Client: How does this 94-residue minibinder sit on its target, an HMA domain-containing protein from Streptomyces?

Starting design: SMPEYYILVIPKNYPPLAVDNIKSRKEAEEMAKELKEKVMEILDISEDDVHTRVKEVDPDDPKSVYRYYKLKAAMPFFDGNIDPAIEFVKKLKQ

Target: MRLFNRKKDTDVGEQVVLIVEGMHCSSCGQLIDDELEDIPGVRFAATDVKTGRTTVRLEEGAHVDTAALVAAVQQAGDYTARPAPRGPTVTCGGSRQRRG

Predicted starting complex, target first:
């Protein structure tokens, strides 16, 4: 969203992806995002209810324990969460191909 | 401009709801406690089955305003009064 585009407001912070189960309504994702965004060091969270994936973007230089992220999801309701396996470089924006 | 408060109520296995337009944190905490106790009684569920949170909407904190309207678009909000919220919960039982 262009309204957030300030000098320090880029997608350069670390990204953590969680696999979330138990979601069955659109408000589920909103509650999960809200709980995660209360954690110091979390810039924002975006939950895709259809795929069961929550993307957490951290503030630049922030250190947030993955266990704290999982706990926050489980506090948002009757959900379970686990970190997604670290994947290869085929994430959104494929840095190898874009920087080549 | 001064911050206002809202309460989120998340009963296990029931739709979430909120009460907003509360003028002080102390009032919001008292209302949240009362609403949680009513929800436990109506739905016949334990304290561990109802999550409540008191949240702040601070006009000088755009992130808090964004979070408030994001949730308000996604779930029922009751204006400053736990009585309509209690009536909503009673209908969930039926």
């Amino acid at each position: 969203m262009r309204l957030f585009n300030r000098k320090k407001d880029t997608d350069v912070g670390e990204q953590v992806v969680l696999i979330v189960e138990g979601m069955h309504c659109s408000s589920c994702g909103q509650l999960i995002d809200d709980e995660l965004e209360d954690i110091p060091g979390v810039r924002f969270a975006a939950t895709d209810v259809k795929t069961g994936r929550t993307t957490v973007r951290l503030e630049e230089g922030a250190h947030v324990d993955t266990a704290a992220l999982v706990a926050a999801v489980q506090q948002a309701g009757d959900y379970t969460a686990r970190p997604a396996p670290r994947g290869p470089t085929v994430t959104c924006g494929g840095s190898r191909q874009r920087r080549g | 401009s001064m911050p206002e408060y809202y309460i989120l109520v998340i009963p296990k296995n029931y739709p979430p709801l909120a009460v907003d337009n509360i003028k002080s944190r102390k009032e919001a905490e008292e209302m949240a406690k009362e609403l949680k106790e009513k929800v436990m009684e109506i739905l016949d569920i334990s304290e561990d089955d109802v999550h409540t949170r008191v949240k702040e909407v601070d006009p000088d904190d755009p992130k808090s305003v964004y979070r408030y309207y994001k949730l308000k678009a996604a779930m029922p909000f009751f204006d400053g009064n736990i009585d309509p919220a209690i009536e909503f919960v009673k209908k969930l039982k039926q």

Consultant: All structures and binding outcomes here are computed, not measured. Binder I10, P16 and L71 gather around target L31, and binder A74 rests against target Q30. The binder's R53, K55 and R67 form salt bridges with the target's E35, D34 and D38, respectively, along an acidic helix.

Client: Taking that as the working design, what does the substitution A74S do to the contact with target Q30?

Consultant: Predicted binding is about the same. Serine still touches Q30, and its hydroxyl apparently adds little. Alanine stays, since only improvements carry forward.

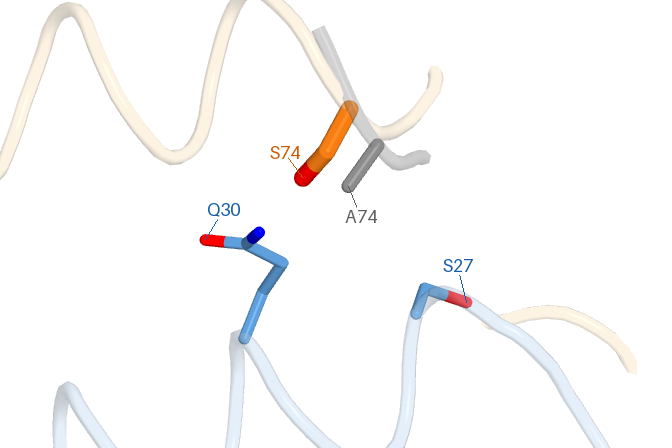
A74S near target S27 and Q30, with the old side chain gray, the new one orange and target residues blue. Here and below, any dashes link polar atoms that lie close in one sampled model; some don't hold up in repeat predictions, and the text doesn't count them.

Client: And A74L, putting more bulk beside target Q30?

Consultant: It ranks worse. No reliable placement emerges, but leucine may be too large for a spot that accepts alanine and serine.

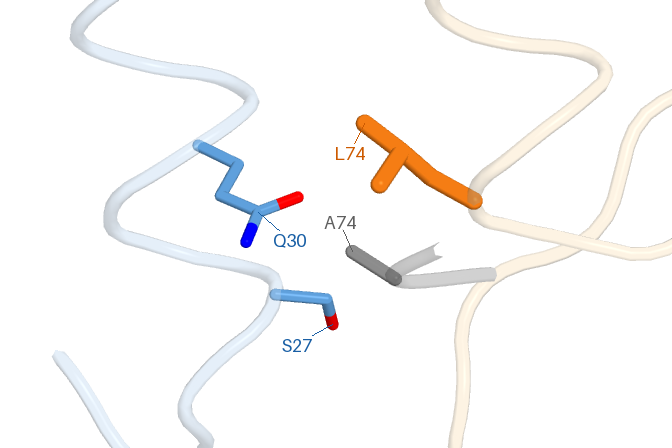
A74L beside target S27 and Q30.

Client: K55I replaces the third-strand lysine that pairs with target D34. What happens?

Consultant: Computed binding goes down. The bound arrangement is uncertain, though the likely cost is that isoleucine cannot form a salt bridge.

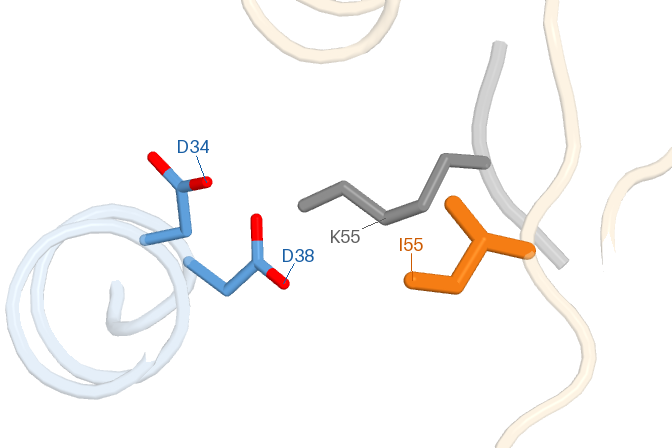
K55I with target D34 and D38.

Client: On the same strand, H51 has no lasting contact with the target. What about H51R?

Consultant: That is predicted to stabilize the complex, and it joins the working design. Arginine hydrogen-bonds to the backbone of target Q75 and lies against Q75 and A76. Its length probably reaches a patch that histidine could not.

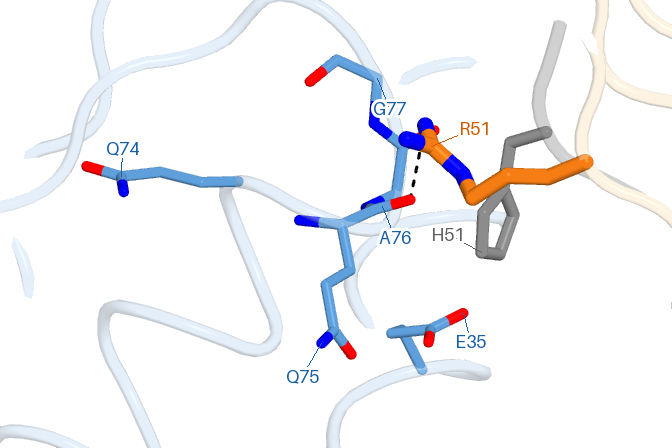
H51R with target E35 and Q74 through G77.

Client: Binder K12, in a loop, leans on target D78. How does K12L fare?

Consultant: Predicted binding is weaker. Leucine still touches D78, but binder R51 stops packing against target Q75. An acidic neighbor presumably suits lysine better than a purely hydrophobic side chain.

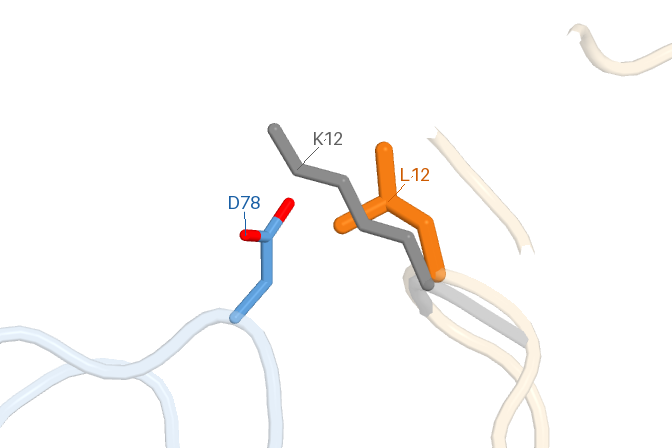
K12L at target D78, with the old binder laid onto the new pose.

Client: Binder K55 now bridges to target D34 and D38. What does K55I do in this setting?

Consultant: It ranks far worse, again without a dependable pose. Removing a positive charge from between these acids plausibly leaves them poorly compensated.

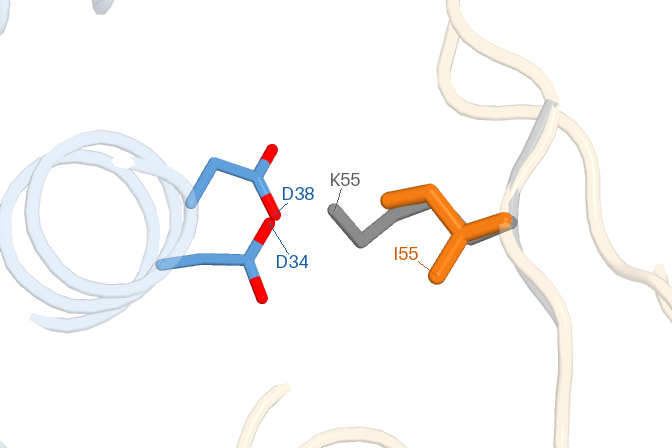
K55I near target D34 and D38, with the variant laid onto the earlier design's pose.

Client: Its strand neighbor R53 pairs with target E35 and D38. What comes of R53M?

Consultant: Computed binding goes down sharply. The model cannot place this variant with confidence, so there are no contacts to show why.

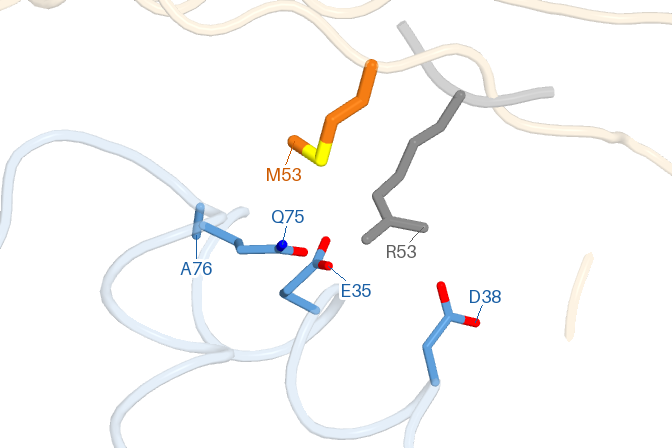
R53M with target E35, D38, Q75 and A76.

Client: And R53I, replacing that same salt-bridging arginine?

Consultant: It ranks about level with the working design, which keeps R53. Isoleucine makes no steady target contact, and binder K12 no longer rests on target D78, but binder R51 gains a salt bridge with target E35, which may compensate. Isoleucine also suits strands, though its advantage over methionine remains uncertain.

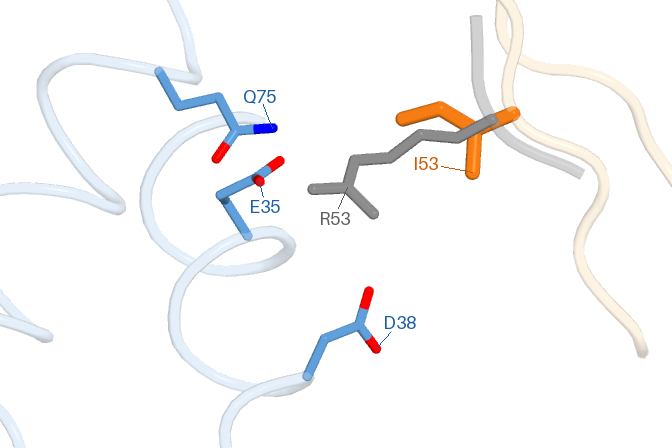
R53I with target E35, D38 and Q75.

Client: Binder R51 touches target Q75 and A76 and bonds to the Q75 backbone. What does R51N do?

Consultant: The variant is predicted to bind worse. Asparagine keeps the hydrogen bond but loses the packing, suggesting that arginine's long side chain contributes beyond that bond.

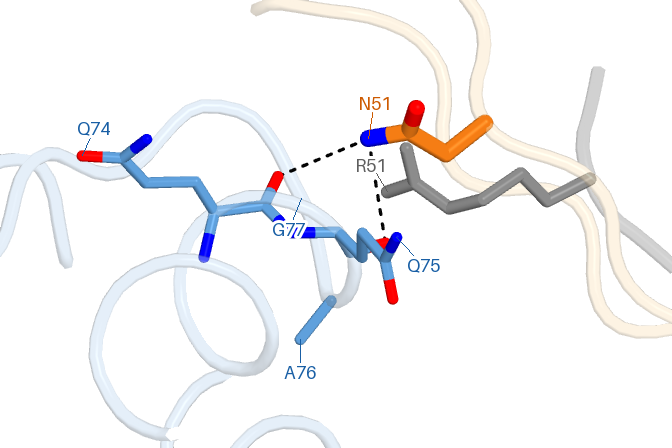
R51N beside target Q74 through G77.

Client: In the binder's second helix, K70 forms a salt bridge with target D33. How does the K70R round go?

Consultant: Predicted binding is stronger, so R70 is carried forward alongside R51. It pairs with target E37 instead and settles against target Q30. The longer side chain and broad charged tip probably allow both contacts at once.

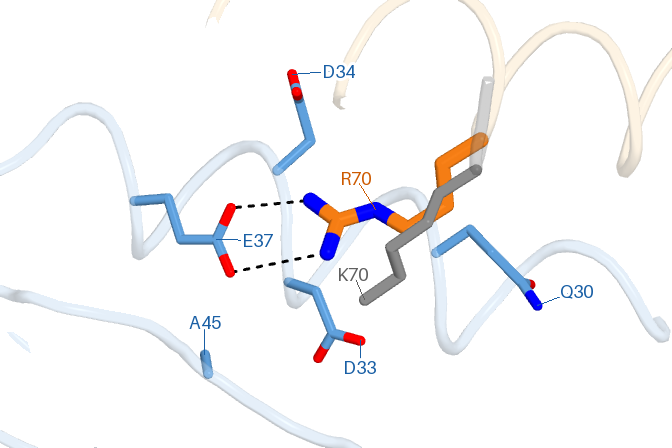
K70R with target Q30, D33, D34 and E37.

Client: K63, on that helix, hydrogen-bonds to the backbone of target R43. What about K63L?

Consultant: It is predicted to destabilize the complex. Leucine finds no lasting partner, and binder R51 loses its packing against target G77. The likely problem is that leucine's side chain cannot donate a hydrogen bond.

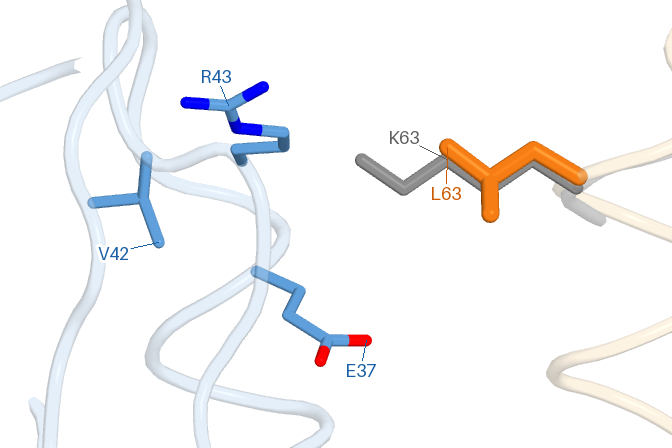
K63L near target E37, V42 and R43.

Client: R70A trims the side chain that meets target Q30 and E37. How does it compare?

Consultant: It ranks worse. Alanine only grazes Q30, and binder R67 loses its bonds to target D38 and the D34 backbone. Binder R51 and R53 gain salt bridges, but apparently these cannot repay what the helix gives up.

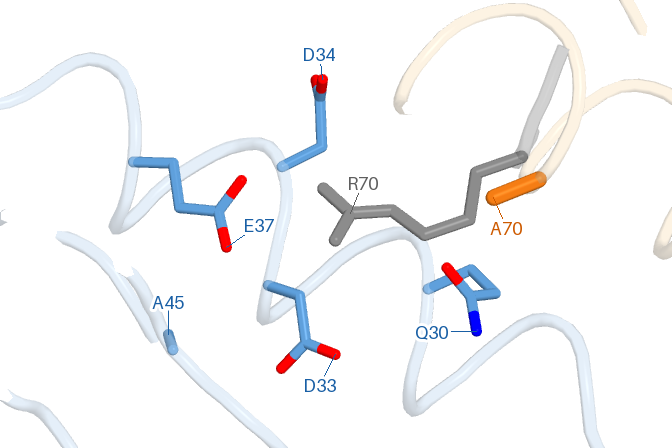
R70A with target Q30, D33, D34 and E37.

Client: Next door, binder Y69 makes no consistent target contact. Does Y69E matter?

Consultant: Computed binding is essentially unchanged, and tyrosine stays. Glutamate does not engage the target either, which probably explains the tolerance. Meanwhile, binder R51 trades its contact with target G77 for a salt bridge with target E35.

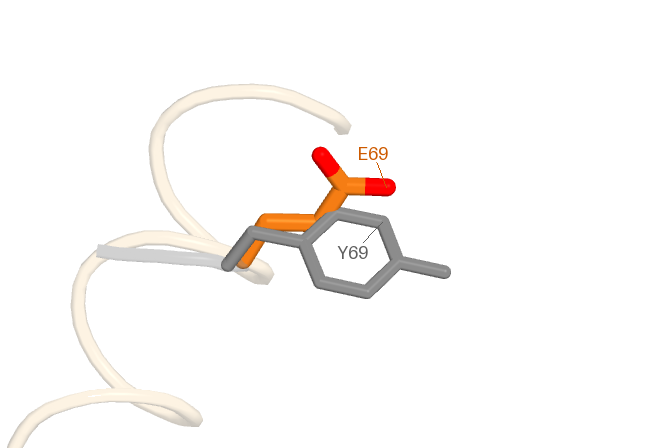
Y69E, with no target residue close enough to draw.

Client: K55R keeps the positive charge that faces target D34 and D38. What is the result?

Consultant: Predicted binding is far weaker. Arginine presses against target D34 and pairs with D34 and E35, leaving D38. Despite some new packing elsewhere, binder R67 and R70 both lose contacts with target E37. The bulkier tip seems to disturb the surrounding network, so charge alone appears insufficient here.

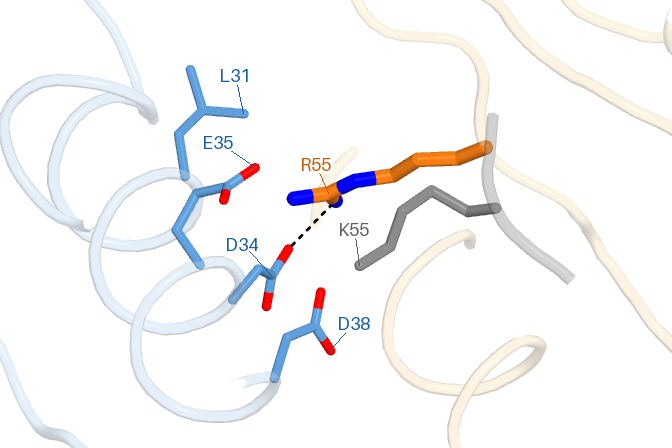
K55R among target L31, D34, E35 and D38.

Client: What about R70D, reversing the charge that sits by target Q30 and E37?

Consultant: Computed binding goes down. Aspartate finds a salt bridge with target R6, but the old contacts disappear, and binder R67 loses its bridge to target D38. A negative charge probably sits poorly beside this acidic helix.

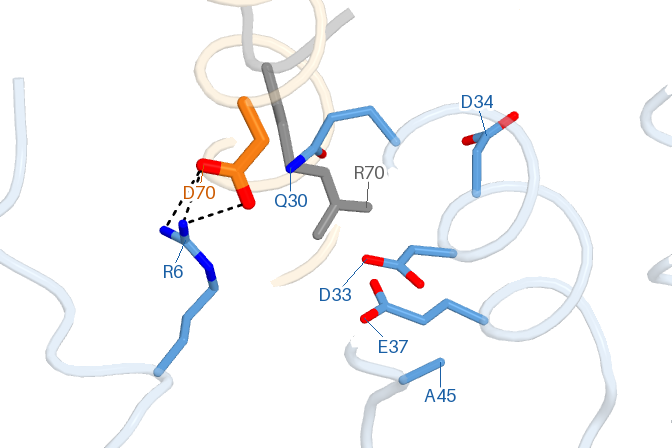
R70D with target R6, Q30, D33 and E37.

Client: Y6, in the binder's first strand, has no steady partner on the target. How does Y6M do?

Consultant: It ranks better and enters the working design. Methionine makes no regular target contact either, but binder R67 gains a hydrogen bond to the backbone of target E37, and binder M75 now meets target L31. Altered packing within the binder may be responsible, though the contacts do not establish that.

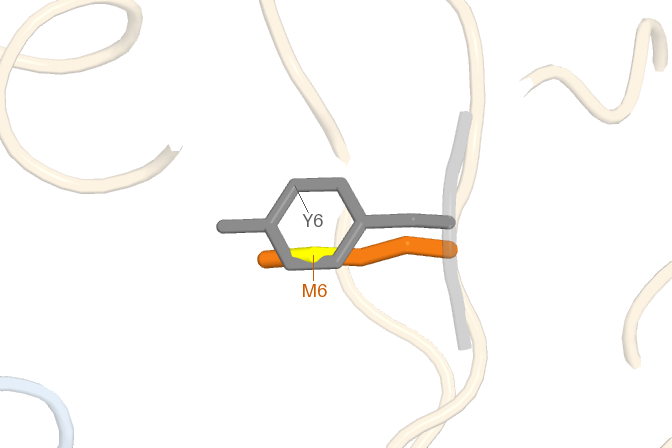
Y6M, with no target residue near enough to show.

Client: Which design comes out best overall?

Consultant: The one carrying Y6M, H51R and K70R. It ranks far better than the start, and its interface is predicted with confidence.

Its sequence: SMPEYMILVIPKNYPPLAVDNIKSRKEAEEMAKELKEKVMEILDISEDDVRTRVKEVDPDDPKSVYRYYRLKAAMPFFDGNIDPAIEFVKKLKQ

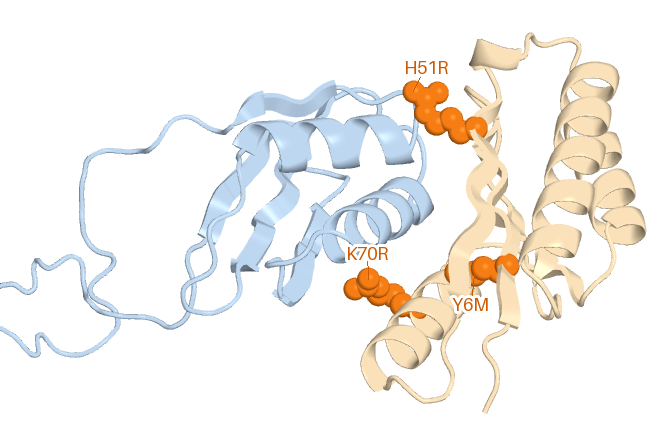
The whole final complex, with the target pale blue, the binder pale orange and the side chains changed by Y6M, H51R and K70R as orange spheres.

Client: So what does this target want from a binder?

Consultant: The predictions favor a nonpolar patch around target L31, supplied by binder I10, P16, L71 and M75, beside positive side chains facing the target's acidic helix. On the binder, that means lysine at 55 for target D34 and D38, and arginine at 70 for target E37. Binder R67 contacts all of those acids, although neither it nor the nonpolar patch was varied. Binder R53 pairs with target E35, yet isoleucine is tolerated there while methionine is not.

Around that center, they favor arginine at binder position 51 to reach the target backbone from Q74 to G77, lysine at 63 for the backbone of target R43, and lysine at 12 for target D78. Binder position 74 suits a small residue, and methionine at 6 seems to help indirectly. The changes to avoid are hydrophobic replacements for those lysines, arginine at 55, bulk at 74, a shorter side chain at 51, and alanine or a negative charge at 70.